How does a binder hold a surface where greasy and charged groups lie side by side? On this DUF177 domain-containing protein from the Terrabacteria group, a helix presents a tyrosine, an arginine and a serine, while nearby strand and loop segments mix carboxylates with hydrophobic side chains and asparagines. A partner has to cover the nonpolar patches without stranding the polar groups. All the structures and binding effects described here are computed, not measured, and may be mistaken.

The target sequence is MKIDLRKLYSLASVDVDGVITFPEERLKSAGIIRLEDVNVHGKAIINYEDEIELDLDLSGKMYLPCAISLEEVEVPFATKIEEIIGENNINNNFYLDLSDILWENIVLEIPIKVVKEGVQLETSSGKGWSVEEN

The starting binder, a nanobody, is QVQLQESGGGLVQAGGSLRLSCAVSGIIFSSAYFYWYRQAPGKQRELVAIITIKSLELYADSAKGRFTISRDNTKNTVYLQMDNLKPEDTAVYYCNAVQRGLSYWGQGTQVTVSS

Residues are numbered sequentially along each chain, not by an antibody scheme. Target residues are marked as such, and all others belong to the binder. Each variant is compared with the parent sequence, the best design up to that point.

What happens with Lys54 to Gly and Leu102 to Arg? Lys54, in CDR2, rests against target Glu49 and Asp50 and hydrogen-bonds to the backbone of the former; Leu102, in CDR3, makes no lasting contact. The pair brings a large predicted loss, with no reliable binding pose. Glycine may loosen the loop while removing a positive charge from beside the acids, though the new arginine could share the blame.

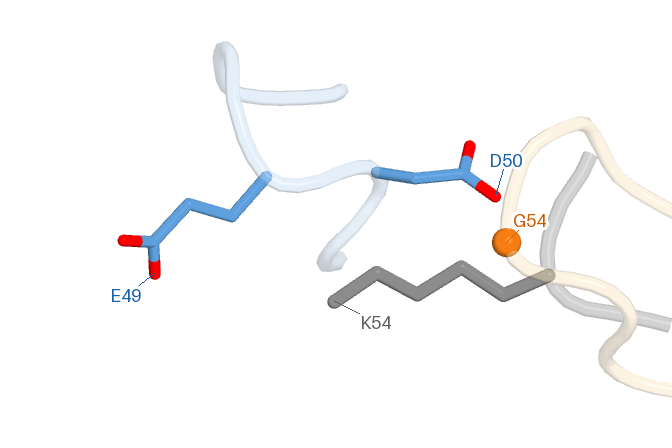
Lys54 to Gly beside target Glu49 and Asp50, with the old side chain gray, the new one orange and target residues blue. Dashes in these pictures mark polar contacts in a single prediction; a bond that most other predictions lack is treated as absent in the text.

How do Ile53 to Arg and Leu56 to Phe fare together? Both are in CDR2, where Ile53 only grazes target Asp50 and Leu56 lies against target Ile90. The modelled interface improves, and this variant becomes the parent sequence. Arg53 forms a salt bridge with target Asp50, hydrogen-bonds to it through its own backbone, and reaches the backbone of target Asn47. Phe56 covers target Glu87 as well as Ile90, while Lys54 gives up its backbone partner at target Glu49. Charge pairing is a plausible source of the gain, but the two substitutions are not separated.

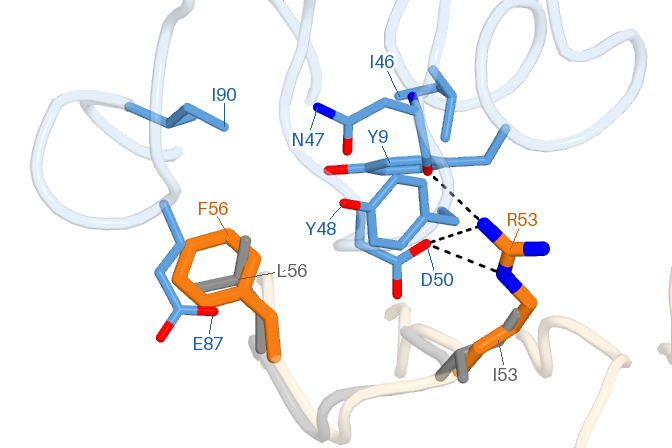
Ile53 to Arg and Leu56 to Phe, with target Asn47, Asp50, Glu87 and Ile90.

What follows from Tyr35 to Thr with Phe56 to Ala? Tyr35, in CDR1, lies along target Arg6 and hydrogen-bonds to its backbone and to target Ser10. Phe56 covers target Glu87 and Ile90. The variant comes out far behind in the prediction, and no convincing pose emerges. Both replacements are probably too short to reach the old partners.

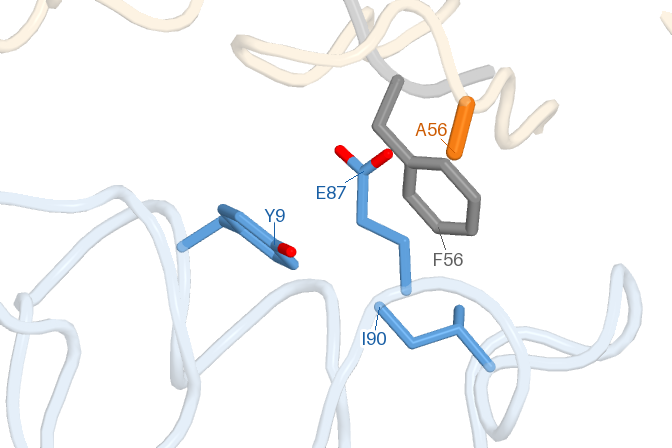
Phe56 to Ala near target Tyr9, Glu87 and Ile90.

What is the effect of Arg53 to Phe and Lys54 to Thr? Arg53 engages target Asp50 and Asn47, and Lys54 sits against target Glu49 and Asp50. The change is computed to be strongly unfavorable, leaving no dependable pose. It strips neighboring positive charges from a loop facing carboxylates, which likely costs electrostatic attraction.

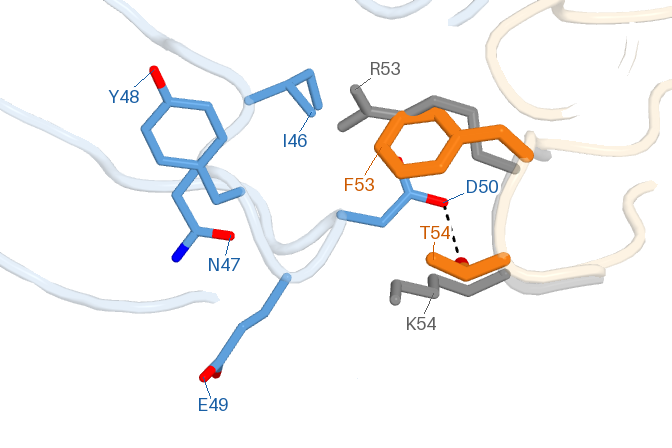
Arg53 to Phe and Lys54 to Thr, with target Asn47, Glu49 and Asp50.

How does the binder respond to Tyr35 to Arg and Arg53 to Lys? The tyrosine bonds to target Arg6 and Ser10, the arginine to target Asn47 and Asp50. The predicted effect is negative. The pose shifts: Arg35 bonds to the backbone of target Tyr9 and Ser10, and Lys53 to that of target Glu49, without a salt bridge. Leu47 and Ile50 come away from target Phe94. The new hydrogen bonds apparently do not repay the lost pairing and hydrophobic cover.

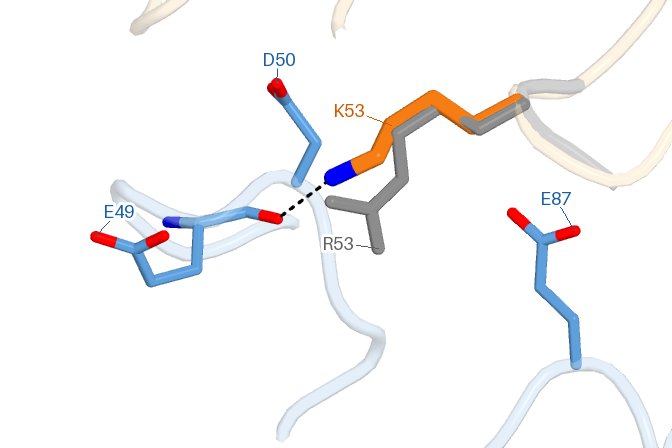
Arg53 to Lys near target Glu49, Asp50 and Glu87, with the old binder laid onto the new pose.

What about Tyr33 to Trp with Ile50 to Phe? Tyr33, in CDR1, touches target Tyr9 and hydrogen-bonds to target Asp50; Ile50, in CDR2, nestles among target Arg6, Tyr9 and Phe94. The modelled interface deteriorates sharply, and the binder finds no credible placement. Two larger side chains beside the same target tyrosine may overcrowd it, although either alone might be responsible.

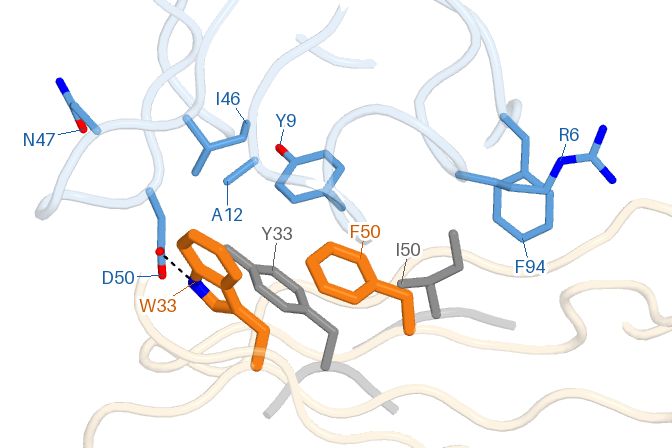
Tyr33 to Trp and Ile50 to Phe, with target Arg6, Tyr9, Asp50 and Phe94.

Where do Tyr35 to Asn and Val98 to Thr lead? Tyr35 spans target Arg6 and Ser10, and Val98, in CDR3, leans on that same serine. The result is a predicted loss. Thr98 keeps the valine's contact, but Asn35 holds nothing consistently. This suggests that position 35 needs tyrosine's reach as well as a polar tip.

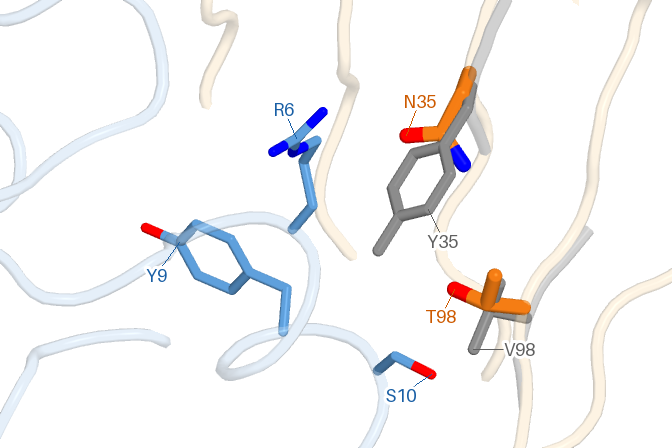
Tyr35 to Asn and Val98 to Thr, with target Arg6, Tyr9 and Ser10.

What does Ala32 to Leu do? This CDR1 alanine has no persistent contact with the target. The variant comes out ahead in the prediction and is the new parent sequence. Leu32 makes no steady contact either, but Arg100 in CDR3 gains a backbone-to-backbone hydrogen bond with target Ser10. The leucine may help position the loops, though the contacts do not show how.

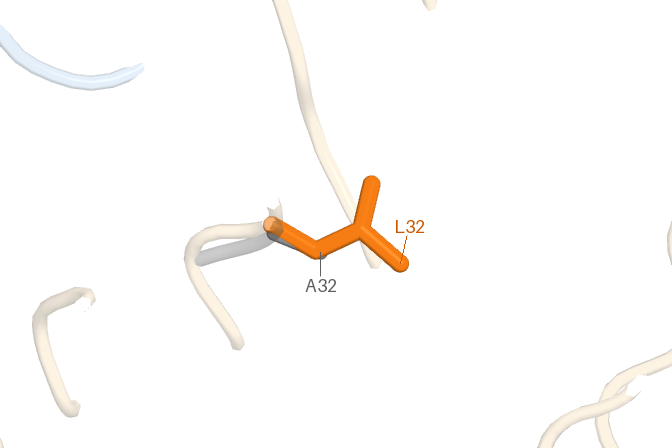
Ala32 to Leu, with no target residue close enough to be drawn.

How do Ile50 to Leu and Arg100 to Lys compare with the parent sequence? Ile50 meets target Arg6, Tyr9 and Phe94, while Arg100 binds target Ser10 through its backbone. The pair is computed to be unfavorable. Lys100 preserves that bond, but Leu50 loses target Arg6. Thr52 and Arg53 also drop their hydrogen bonds to target Asp50 and Asn47, respectively, though Lys54 gains a salt bridge with target Glu49. Isoleucine's branching may seat CDR2 better than its isomer's does.

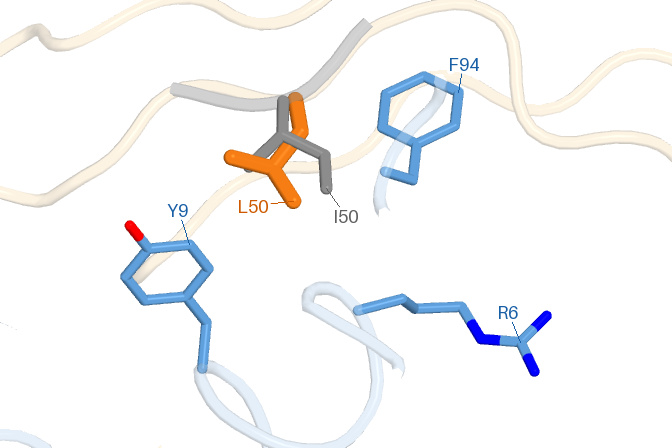
Ile50 to Leu among target Arg6, Tyr9 and Phe94.

What comes of Thr52 to Trp? This CDR2 threonine sits against target Tyr9 and hydrogen-bonds to target Asp50. The predicted effect is strongly negative, with no trustworthy pose. An indole probably cannot fit the space of a threonine, and it also removes the hydroxyl.

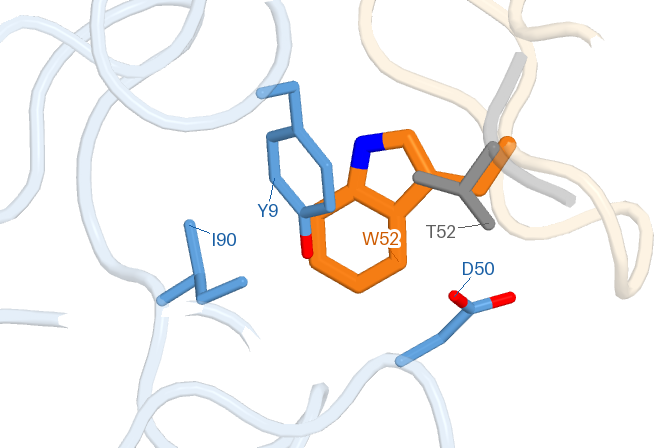
Thr52 to Trp near target Tyr9, Asp50 and Ile90.

What results from Tyr33 to Phe with Phe56 back to Leu? Tyr33 contacts target Tyr9 and Asp50, hydrogen-bonding to the latter, and Phe56 contacts target Glu87 and Ile90. There is a predicted gain, so both substitutions pass into the parent sequence. Each new residue keeps its predecessor's packing partners. The hydrogen bond from position 33 is gone, but Lys54 forms a salt bridge with target Glu49 and framework Lys64 bonds to target Asn93. The hydroxyl seems dispensable, perhaps because target Asp50 has other partners, though neither substitution can be credited alone.

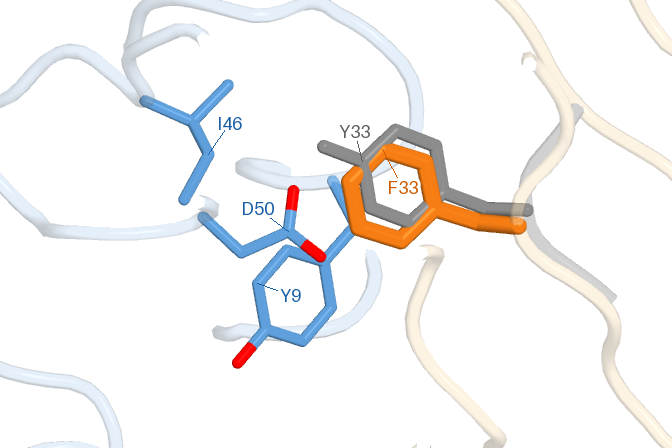
Tyr33 to Phe beside target Tyr9, Ile46 and Asp50.

How does Thr52 to Asp turn out? The threonine now hydrogen-bonds to both target Asp50 and Glu87 while touching target Tyr9. The variant falls far behind in the prediction and has no well-defined pose. Aspartate is similar in size, so the likely problem is a negative charge placed between two carboxylates.

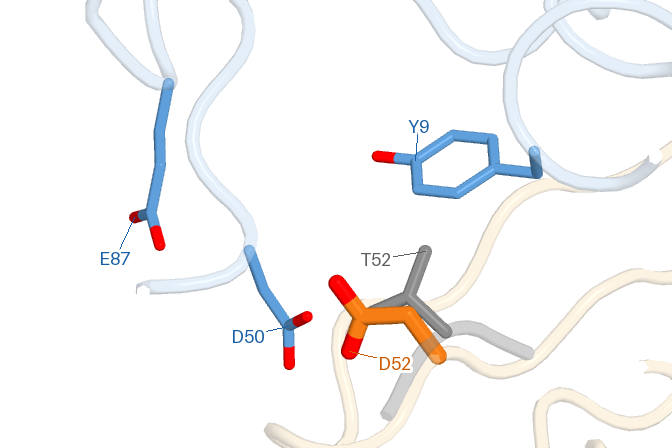
Thr52 to Asp with target Tyr9, Asp50 and Glu87.

And Thr52 to Val? The substitution puts a methyl in place of the hydroxyl that bonds to target Asp50 and Glu87. The modelled interface deteriorates. Valine fits against target Tyr9 and Asp50 but cannot make those hydrogen bonds, and a new one from Ser55 to target Glu87 seems not to compensate. With shape nearly unchanged, the comparison points to the hydroxyl itself as valuable.

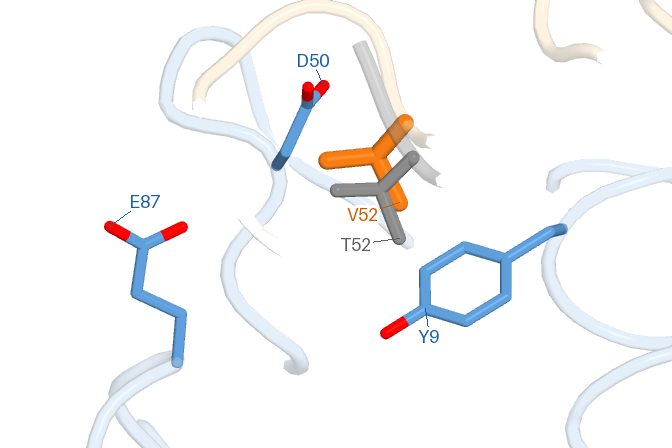
Thr52 to Val with target Tyr9, Asp50 and Glu87.

What do Phe33 to His and Tyr59 to Phe bring? Phe33 rests on target Tyr9 and Asp50, and Tyr59, in CDR2, pairs its backbone with that of target Asn92. They bring a predicted loss. Phe59 still bonds to that asparagine through its backbone, but His33 touches only target Tyr9. Ile50 slips off that tyrosine, and Thr52 loses its bond to target Asp50. The smaller, more polar ring may support this cluster less well.

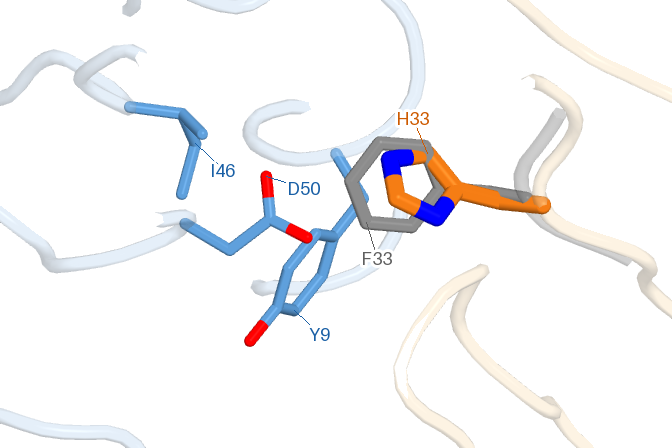
Phe33 to His beside target Tyr9, Ile46 and Asp50.

What is the outcome of Phe33 to Thr with Tyr35 to Val? These CDR1 rings face the helix, Phe33 at target Tyr9 and Tyr35 at target Arg6 and Ser10. The combination is computed to be highly unfavorable, and no pose can be assigned with confidence. Short, branched side chains presumably leave gaps along the helix, and valine has no hydroxyl to offer.

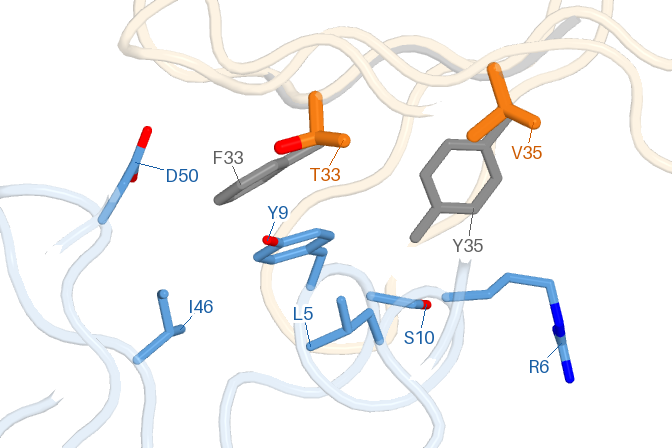
Phe33 to Thr and Tyr35 to Val near target Arg6, Tyr9, Ser10 and Asp50, with the variant laid onto the earlier design's pose.

How does Ser31 to Pro affect the complex? This CDR1 serine has no regular partner on the target. The prediction is essentially unchanged, and the parent sequence is kept. Pro31 also stays clear of the target, and Arg53 loses some packing against target Asp50. The loop appears to tolerate proline's rigidity here.

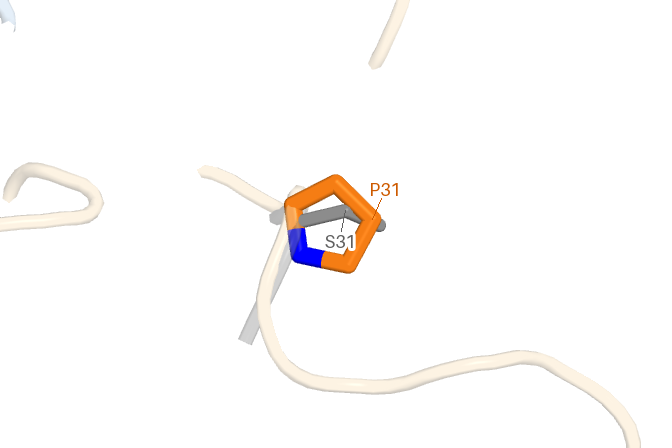
Ser31 to Pro, with no target residue near enough to be drawn.

What happens when Phe33 to Tyr accompanies Tyr59 to Trp? Phe33 lies against target Tyr9 and Asp50, and Tyr59 is linked backbone to backbone with target Asn92. The variant comes out behind in the prediction. Tyr33 regains its hydrogen bond to target Asp50 and Trp59 adds packing on target Asn92, but Thr52 loses its bond to the aspartate, Ile50 leaves target Tyr9, and Lys64 leaves the asparagine. The tryptophan may displace Lys64, or the added hydroxyl may disturb Thr52, although the two hydroxyls have shared the aspartate before.

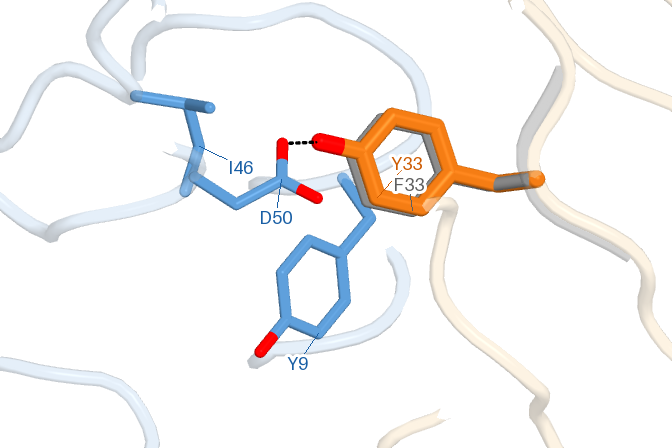
Phe33 to Tyr beside target Tyr9, Ile46 and Asp50.

What does Leu58 to Ala change? This CDR2 leucine covers target Asn92 and Phe94. The predicted effect is negative. Ala58 reaches only the phenylalanine; Leu56 loses target Ile90, Lys64 its packing on target Asn92, and Lys54 its salt bridge, despite new contacts from Asp61 to target Asn93. Leucine's bulk probably both fills this patch and steadies its neighbors.

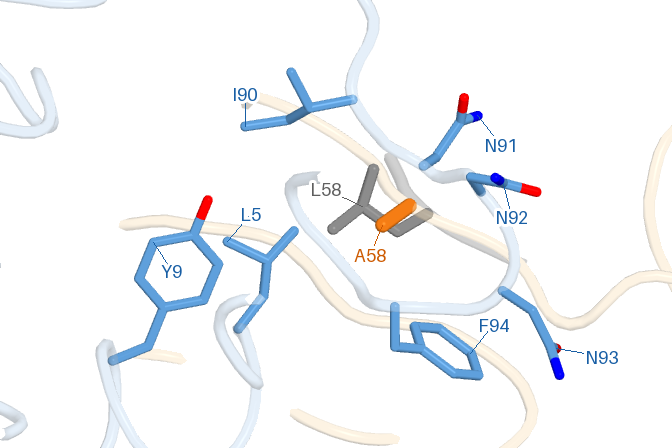
Leu58 to Ala near target Ile90, Asn92, Asn93 and Phe94.

The best design overall carries Ala32 to Leu, Tyr33 to Phe and Ile53 to Arg, with position 56 returned to leucine. It comes out far ahead of the start in the prediction, with a confidently modelled interface. Its sequence is QVQLQESGGGLVQAGGSLRLSCAVSGIIFSSLFFYWYRQAPGKQRELVAIITRKSLELYADSAKGRFTISRDNTKNTVYLQMDNLKPEDTAVYYCNAVQRGLSYWGQGTQVTVSS

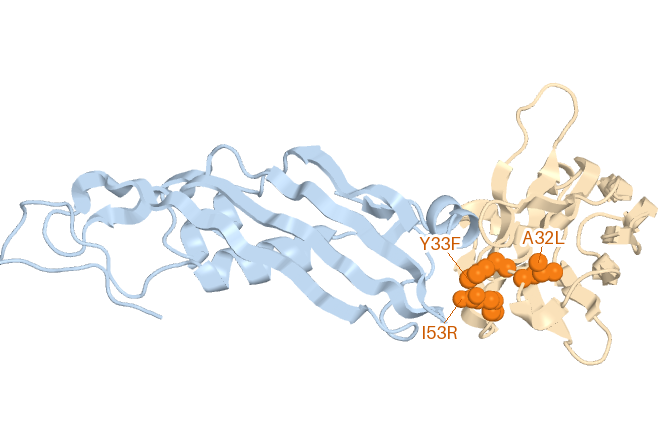
The whole final complex, with the target pale blue, the binder pale orange and side chains that differ from the start as orange spheres.

At the target's helix, the predictions favor a six-membered aromatic ring at position 33, preferably phenylalanine, against target Tyr9, and tyrosine at 35 to reach target Arg6 and Ser10. Val98 and the CDR3 backbone also hold that serine, apparently helped indirectly by leucine at 32. Around target Phe94 and Ile90, they favor medium-sized hydrophobic side chains: Leu47, Ile50, Leu56 and Leu58. The Tyr59 backbone and Lys64 attend to target Asn92 and Asn93.

At the acidic patch of target Glu49, Asp50 and Glu87, they favor arginine at 53, lysine at 54 and a small hydroxyl donor, threonine, at 52. The clearest things to avoid are bulk, negative charge or loss of the hydroxyl at 52, and trimming Leu58 to alanine. Paired substitutions also argue, less directly, against removing the positive charges at 53 and 54, shortening the rings at 33 and 35, or enlarging 33 and 50 together.